# A nanobody against pyridoxamine 5'-phosphate oxidase

Our target is pyridoxamine 5'-phosphate oxidase from Gammaproteobacteria: MPKRMSISERESFLSEVQVGIVGIDEKKRSPRIVPLWYSFDPNIGITIIVKESSKKLKLLKLAMRFSICVQKATLPYKHVSVQGPIVDIRPCDDLIDLSKMVYRYMGDVAGTEYLNERSPEKSVVLVMKPEKWITADYT

Our starting nanobody, numbered sequentially rather than by an antibody scheme: EVKLVESGGGLVQPGGSLRLSCAASGSIDIFAAMGWYRQTPGKQRDLVADILSQGFIIYGDSVKGRFTISRDNTKNTVYLQMNSLKPEDTAVYYCYGLDEDLQTYWGQGTQVTVSS

Predicted starting complex, target first:
Amino acid sequence: MPKRMSISERESFLSEVQVGIVGIDEKKRSPRIVPLWYSFDPNIGITIIVKESSKKLKLLKLAMRFSICVQKATLPYKHVSVQGPIVDIRPCDDLIDLSKMVYRYMGDVAGTEYLNERSPEKSVVLVMKPEKWITADYT
Amino acid sequence: EVKLVESGGGLVQPGGSLRLSCAASGSIDIFAAMGWYRQTPGKQRDLVADILSQGFIIYGDSVKGRFTISRDNTKNTVYLQMNSLKPEDTAVYYCYGLDEDLQTYWGQGTQVTVSS
């Protein structure tokens, strides 16, 4: 049987570089489920970045909350699911917000190349305050 | 069909103020978000301010602290108070609304020109 994670264990797991599966409510339909890069800071919450023109942003503005599930896909399995209200929405600053996220997932060399080669796009930062946790550790 | 009509644009000197209004032809209670975008020729529309039905407000970085968005549901009107105007604020200002079915409504725009 899997163990529940302590506060420190779930925060450590979220801090690892893993793709998050984000769930967004869509009224009268199944939730929209999308893989996204995220970051976590226990004093701030869970941060995601989406394109300004996206349907994801429209849905997030309507719901003002989201869920995220992060998993380890190799043995021993672990997962963390967390949901809560969105507490900050603001325009994305490419030099501050986007670059930090890119370097987290791609590292310095590949990340710099990505930032130099991408076409500029307007994006939005959203921060969720963790409210309810579901965790499993199959170690 | 709800229509959005902007008013209050015009010519103003740097450092001046303007108040834009966006009057809806029907109840604005149908909108989950209402707000303002602006556009200069040859450029994409930029977010100016967004007010959500829950009261959450988002400002574009270049206007934060100078502009204030507000909503009056009894008059079906959204306002944008623009203070400390700069030449960079020169643009066509568009009102918009987003309903619960993800439909976006746009006004025809009002010109704001900040020039000496």

Every structure and binding effect here is predicted by computation, not measured at the bench.

## CDR2 and CDR3 at the interface

With Phe56 to Ile and Glu100 to Ile in the binder, the predicted complex seems more loosely bound. Phe56, in CDR2, lies across the target's Met64 and the strand running through Val87, Asp88 and Ile89, whereas isoleucine reaches only Met64. In CDR3, position 100 trades a salt bridge with target Lys27 for nonpolar contact with Leu62. Either loss could matter, and the starting design remains the current lead.

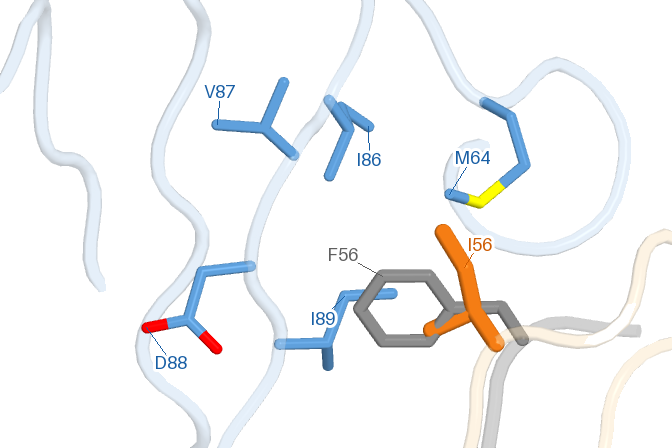
Phe56 to Ile beside target Met64 and Ile86 through Ile89, with the old side chain gray, the new one orange and the target blue. Only one of the repeated predictions is pictured each time, with dashes for its possible hydrogen bonds; the text goes by what most predictions agree on, which may be fewer bonds.

When Ile58 to Tyr and Thr104 to Asp are introduced, predicted binding improves. Ile58, in CDR2, rests on target Ile89, and the larger tyrosine extends that contact to Arg90 and Pro91. In CDR3, Thr104 only grazes target Lys58, while aspartate forms a salt bridge with it. The binder's Asp101 also pairs with target Lys28. Broader packing and complementary charge probably help, though we cannot divide the credit. This design becomes the current lead.

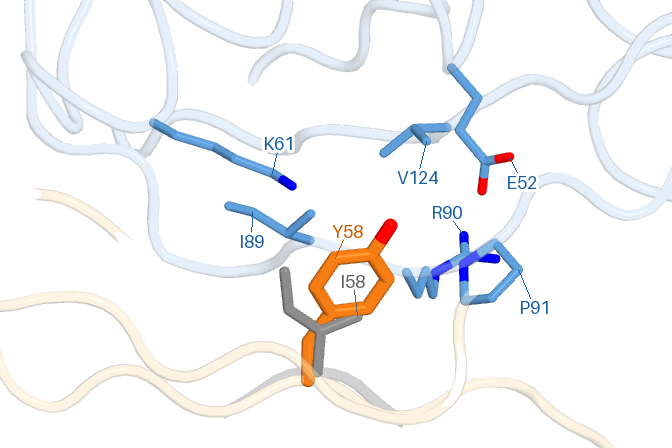
Ile58 to Tyr, with target residues including Lys61, Ile89, Arg90 and Pro91.

Next come Gln54 to Pro and Phe56 to Ile, giving a binder predicted to be much looser than the current lead. Gln54, in CDR2, hydrogen-bonds to the backbone of target Lys61 and Leu62. Proline has no hydrogen to donate and keeps only the packing on Met64. Ile56 touches target Val87 but gives up Asp88 and Ile89, and the binder's Leu98 leaves target Leu62. We keep neither substitution.

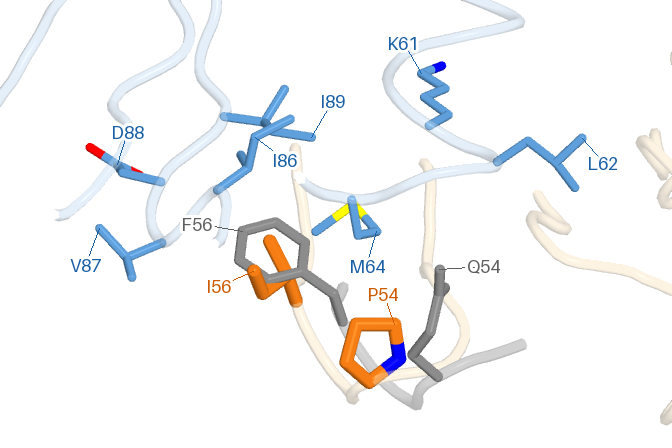
Phe56 to Ile and Gln54 to Pro, near target Lys61, Leu62, Met64 and Ile86 through Ile89.

Phe56 to Ile, applied with Gln103 to Glu, yields a much looser binder in the prediction. Position 103, in CDR3, has no lasting contact with either side chain. Ile56 again retreats to target Met64, and the binder's Leu98 and Leu102 both lose target Leu62. A short, branched side chain seems a poor stand-in for the ring, although the new charge may contribute. The current lead stands.

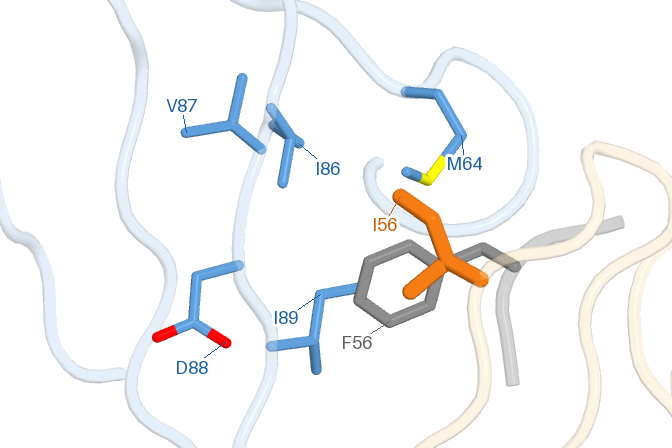
Phe56 to Ile, shown with target Met64 and Ile86 through Ile89.

With Ile30 to Ser and Leu52 to Met, the modelled complex seems more tightly bound. Position 30, in CDR1, makes no steady contact before or after. Met52, in CDR2, packs on target Lys61 and Met64, just as leucine does. The binder even loses the contact from Leu98 to target Leu62 and the salt bridge from Asp101 to target Lys28, so the contacts do not explain the gain. Both substitutions join the current lead.

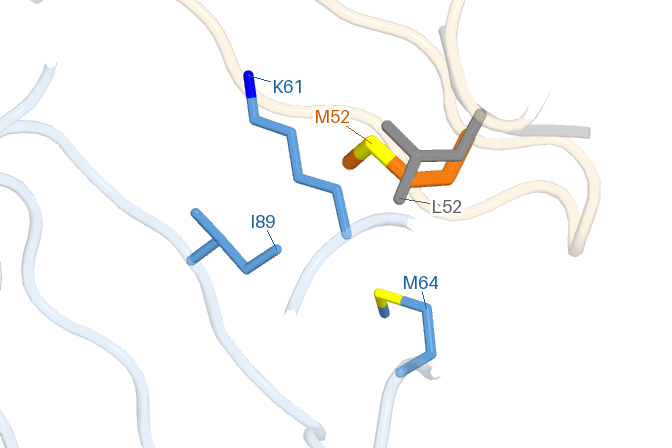
Leu52 to Met, beside target Lys61, Met64 and Ile89.

## The target helix and its surroundings

When Glu100 to Asp and Leu102 to Ile enter the current lead, predicted binding weakens. Asp100 keeps the salt bridge to target Lys27 and adds contact with Leu62. Ile102, like leucine, lies against Lys55, Lys58 and Leu59 of the target helix, and the binder's Leu98 gains target Lys61. Nothing obvious is lost. Perhaps CDR3 is sensitive to exact side-chain length and branching, but that is conjecture. We set this design aside.

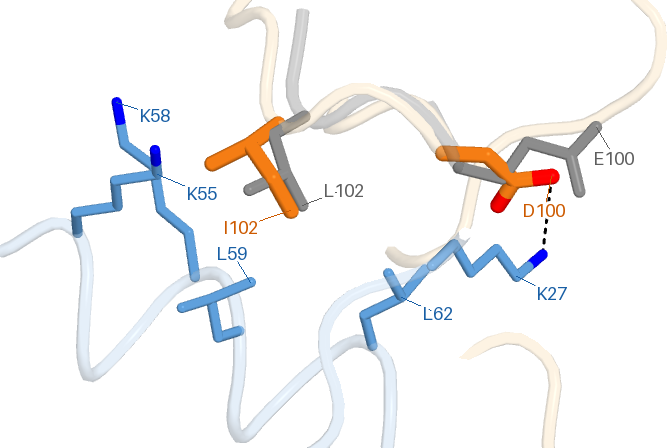
Leu102 to Ile and Glu100 to Asp, with target Lys27, Lys55, Lys58, Leu59 and Leu62.

For Tyr59 to His with Tyr96 to Pro, the prediction is a looser binder. These tyrosines only brush target Pro91 and Lys58, respectively, and their replacements make no steady contact. Elsewhere, the binder's Asp46 loses its salt bridge to target Lys122, and Tyr58 loses the hydrogen bond and packing it now has with target Lys61. New contacts from binder Leu47, Leu98 and Leu102 apparently do not compensate. Proline may distort the base of CDR3, and the current lead stays.

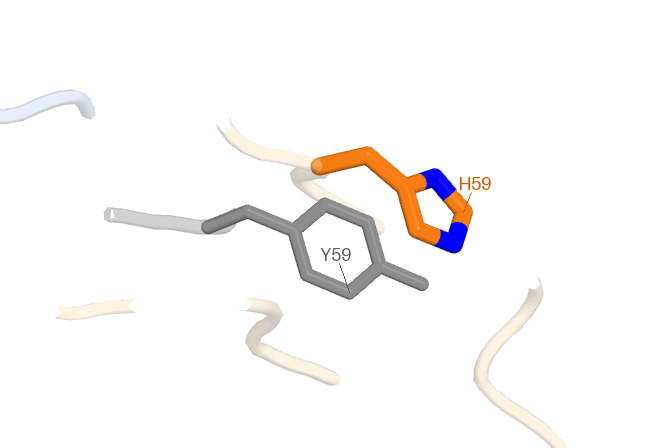
Tyr59 to His, with no target residue close enough to draw.

Phe56 to Leu and Asp104 to Thr, applied together, yield a looser predicted binder. Leucine keeps the ring's partners, target Met64 and Val87 through Ile89. Threonine, however, reduces the salt bridge with target Lys58 to a hydrogen bond. The binder's Tyr58 also leaves target Lys61, while its Tyr37 and Leu98 gain target Glu52 and Lys61, respectively. The lost charge is a plausible cause, though it is not isolated. We retain Phe56 and Asp104.

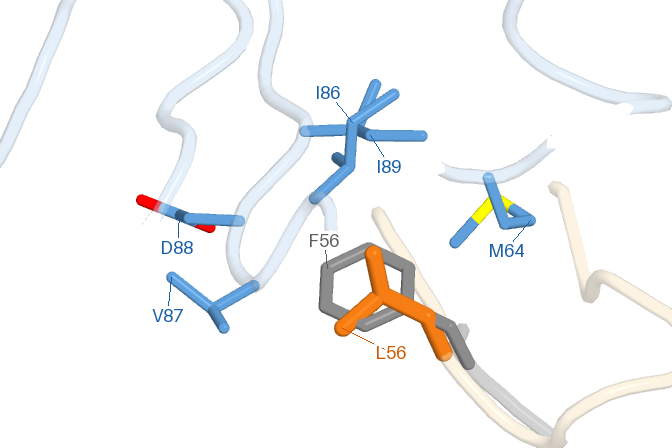
Phe56 to Leu, against target Met64 and Ile86 through Ile89.

## CDR1 and the CDR2 turn

With Asp29 to Ser and Ser53 to Arg, the computed complex seems more tightly bound. Neither position, in CDR1 and CDR2 respectively, holds a contact with the target before or after. The binder becomes more positive, hardly an obvious advantage against a lysine-rich site. An effect on loop shape is possible, but the contacts offer no explanation. This design is now the current lead.

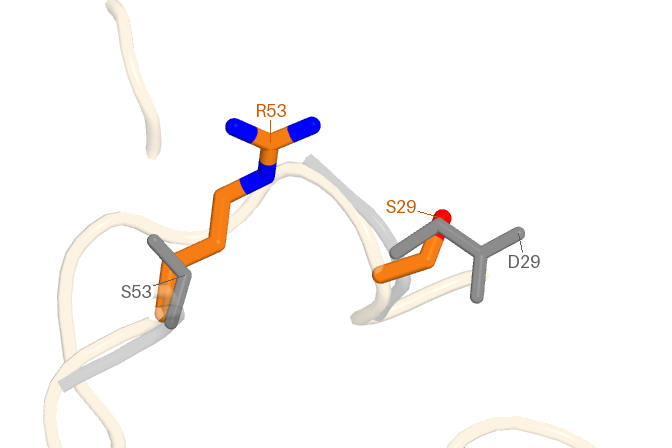
Ser53 to Arg and Asp29 to Ser, with no target residue near enough to show.

When Gln54 to Pro and Phe56 to Ile are introduced into this lead, predicted binding weakens. Proline removes the hydrogen bond to the backbone of target Leu62, and isoleucine loses Asp88 and Ile89. The binder's Arg45, in the framework, loses its backbone hydrogen bond to target Lys122. Its Tyr58 exchanges target Lys61 for Glu52 and Val124, and its Met52 reaches target Ile89. CDR2 seems to resettle without recovering what it has lost, so we discard the pair.

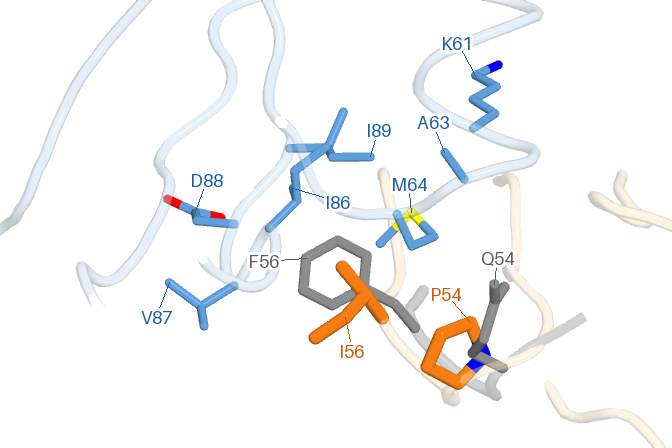
Phe56 to Ile and Gln54 to Pro, with target Lys61, Ala63, Met64 and Ile86 through Ile89.

## The helix and the adjoining loops

Gln54 to Trp with Leu102 to Lys gives a binder predicted to be far looser. Tryptophan packs on target Met64 but lacks the hydrogen bond to Leu62. Leu102 lies along target Lys55, Lys58, Leu59 and Leu62, whereas lysine keeps only the packing on the leucines. It finds a salt bridge with target Glu26, but also puts positive charge beside target Lys55, a likely penalty. Binder Arg45 and Tyr58 lose their hydrogen bonds too. The current lead is unchanged.

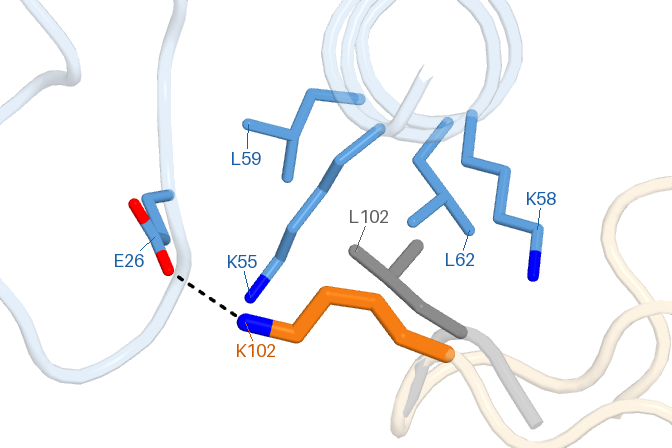
Leu102 to Lys, among target Glu26, Lys55, Lys58, Leu59 and Leu62.

Met52 to Leu and Glu100 to Tyr, applied to the current lead, yield a much looser binder in the model. Leu52 keeps target Lys61 and Met64. Tyr100 abandons the salt bridge with target Lys27 and settles on Leu62, as isoleucine did, and the binder's Leu98 joins it there. Meanwhile, binder Gln54 and Tyr58 lose their hydrogen bonds. Extra nonpolar contact seems a poor exchange for these polar interactions, and we carry neither substitution forward.

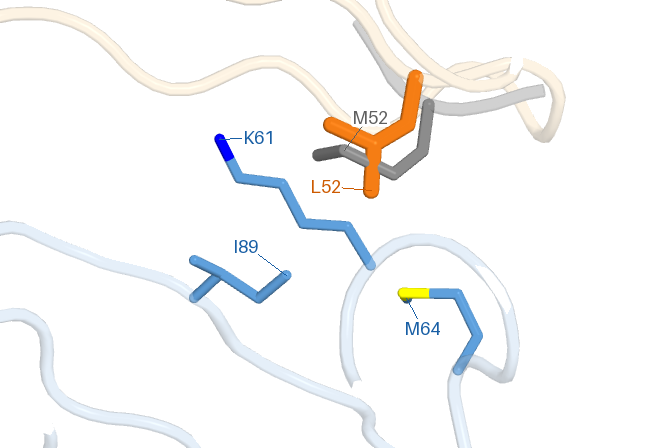
Met52 to Leu, near target Lys61, Met64 and Ile89.

With Gln54 to Pro and Gln103 to Glu, the predicted complex seems far more loosely bound. Pro54 still touches target Met64 but cannot bond to the Leu62 backbone, and the binder's Tyr58 leaves target Lys61. Glu103 again finds no partner. This time Phe56 is intact, so suspicion falls on the lost hydrogen bond or a stiffened turn, although Glu103 has also appeared only in much weaker predictions. We stay with the current lead.

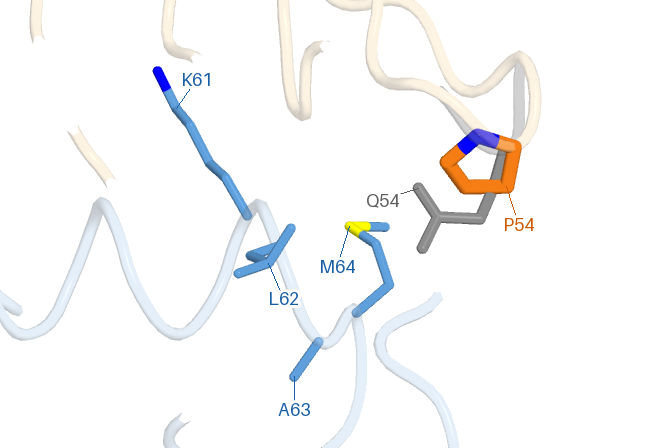
Gln54 to Pro, beside target Lys61, Leu62, Ala63 and Met64.

When Met52 to Leu and Asp101 to Asn are introduced, predicted binding is essentially unchanged. Leucine covers the same target Lys61 and Met64, and position 101 in CDR3 has no steady partner either way. This suggests that position 52 accepts both nonpolar side chains, and that Tyr100 was the likelier cause of the earlier large drop. The current lead keeps Met52 and Asp101.

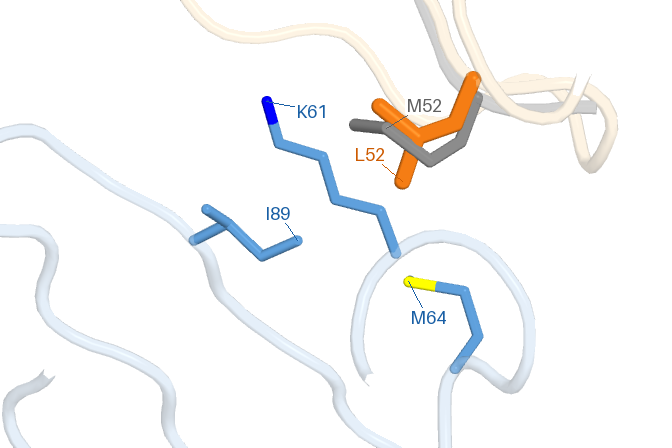
Met52 to Leu, shown with target Lys61, Met64 and Ile89.

## The strand and the helix

For Tyr58 to Met with Tyr59 to Phe, the prediction is a binder on par with the current lead. Met58 gives up target Lys61, but keeps Ile89, Arg90 and Pro91 and adds Val124. Phe59, like tyrosine, just skims target Pro91. The binder's Met52 gains target Ile89 as Phe56 loses it and Asp88. Position 58 therefore seems to need reach along the strand more than a hydrogen bond to Lys61. With no gain, we keep both tyrosines.

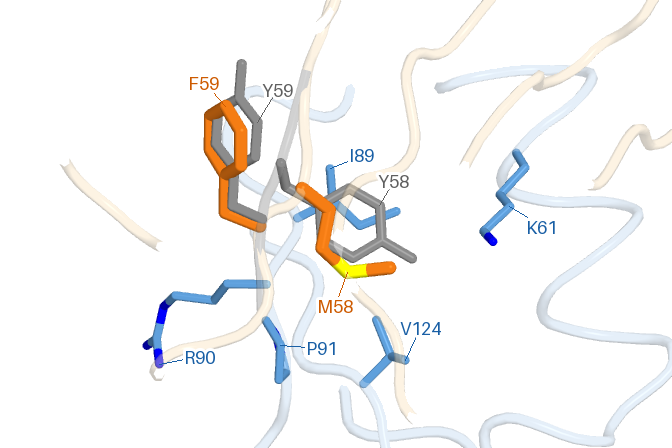
Tyr58 to Met and Tyr59 to Phe, with target Lys61, Ile89, Arg90, Pro91 and Val124.

Tyr96 to Leu and Leu102 to Arg, applied together, yield a far looser predicted binder. Leu96 loses a marginal contact with target Lys58. Arg102 keeps only Leu62 of the target helix and brings its charge near target Arg29. The binder's Arg45 and Gln54 lose hydrogen bonds, and its Met52 leaves target Met64. As with lysine, repulsion and poorer packing at position 102 are plausible causes. The current lead holds.

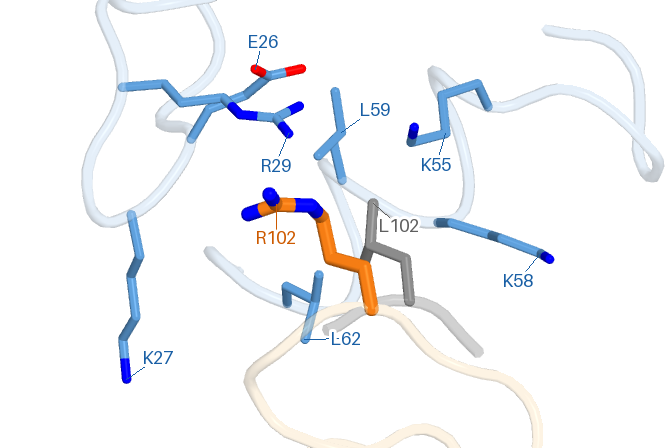
Leu102 to Arg, with target residues including Arg29, Lys55, Lys58, Leu59 and Leu62.

With Tyr59 to Asn and Asp101 to Ser, the modelled complex seems more loosely bound. Asn59 still only grazes target Pro91, and Ser101 has no steady partner. The changes lie elsewhere: the binder's Tyr58 moves from target Lys61 to Val124, its Asp61 meets target Pro91, and its Arg45 loses target Lys122. A large nonpolar ring at position 59 may support CDR2, since the phenylalanine design holds level while those with histidine and asparagine fall. We keep the current lead.

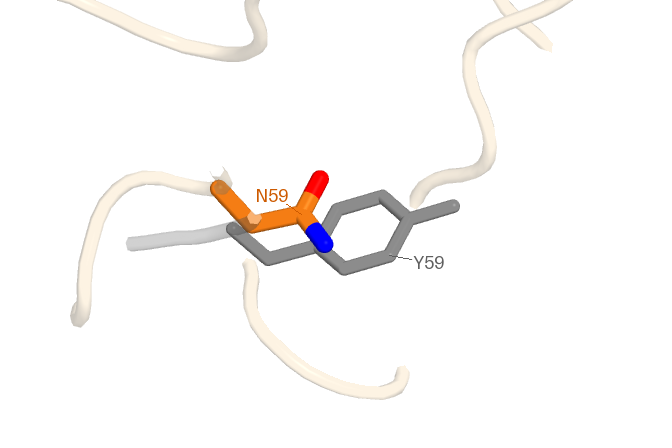
Tyr59 to Asn, with no target residue within drawing range.

## What this target wants from a binder

The best design carries Asp29 to Ser, Ile30 to Ser, Leu52 to Met, Ser53 to Arg, Ile58 to Tyr and Thr104 to Asp. It is predicted to bind far better than the starting nanobody, with a confidently modelled interface.

Its sequence is: EVKLVESGGGLVQPGGSLRLSCAASGSISSFAAMGWYRQTPGKQRDLVADIMRQGFIYYGDSVKGRFTISRDNTKNTVYLQMNSLKPEDTAVYYCYGLDEDLQDYWGQGTQVTVSS

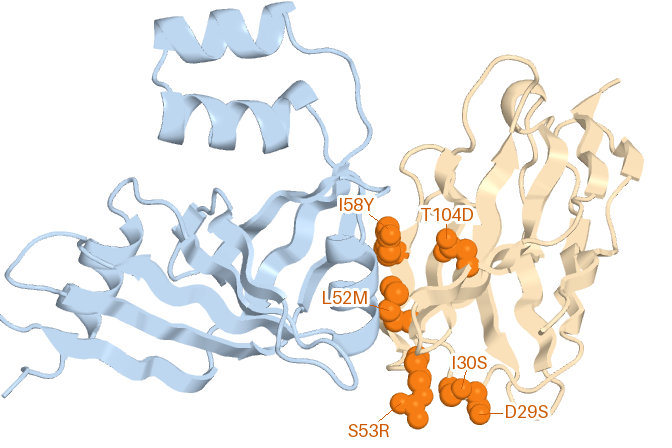
The whole final complex, with the target pale blue, the binder pale orange and side chains that differ from the start as orange spheres.

The predictions favor a nonpolar core surrounded by acidic side chains. In CDR2, that means methionine or leucine at position 52 against target Lys61 and Met64, phenylalanine at 56 spanning Met64 and the strand, and a long side chain such as tyrosine or methionine at 58, reaching Ile89 through Pro91. The binder's Gln54 supplies a hydrogen bond to the target backbone, while its Ala32, Leu98 and Leu102 cover the target helix.

Around this core, the binder's Asp46, Asp50, Glu100 and Asp104 pair with target Lys122, Lys61, Lys27 and Lys58, respectively, and its Arg45 adds a backbone hydrogen bond to Lys122. Ser29, Ser30 and Arg53 in the binder accompany predicted gains, but have no evident role at the interface.

The predictions disfavor isoleucine at binder position 56, proline or tryptophan at 54, a hydrophobic replacement for Glu100 and positive charge at 102. They also lean against Glu103, smaller polar residues at 59 and replacing Tyr96. Because every design changes a pair of positions, each of these preferences remains an inference.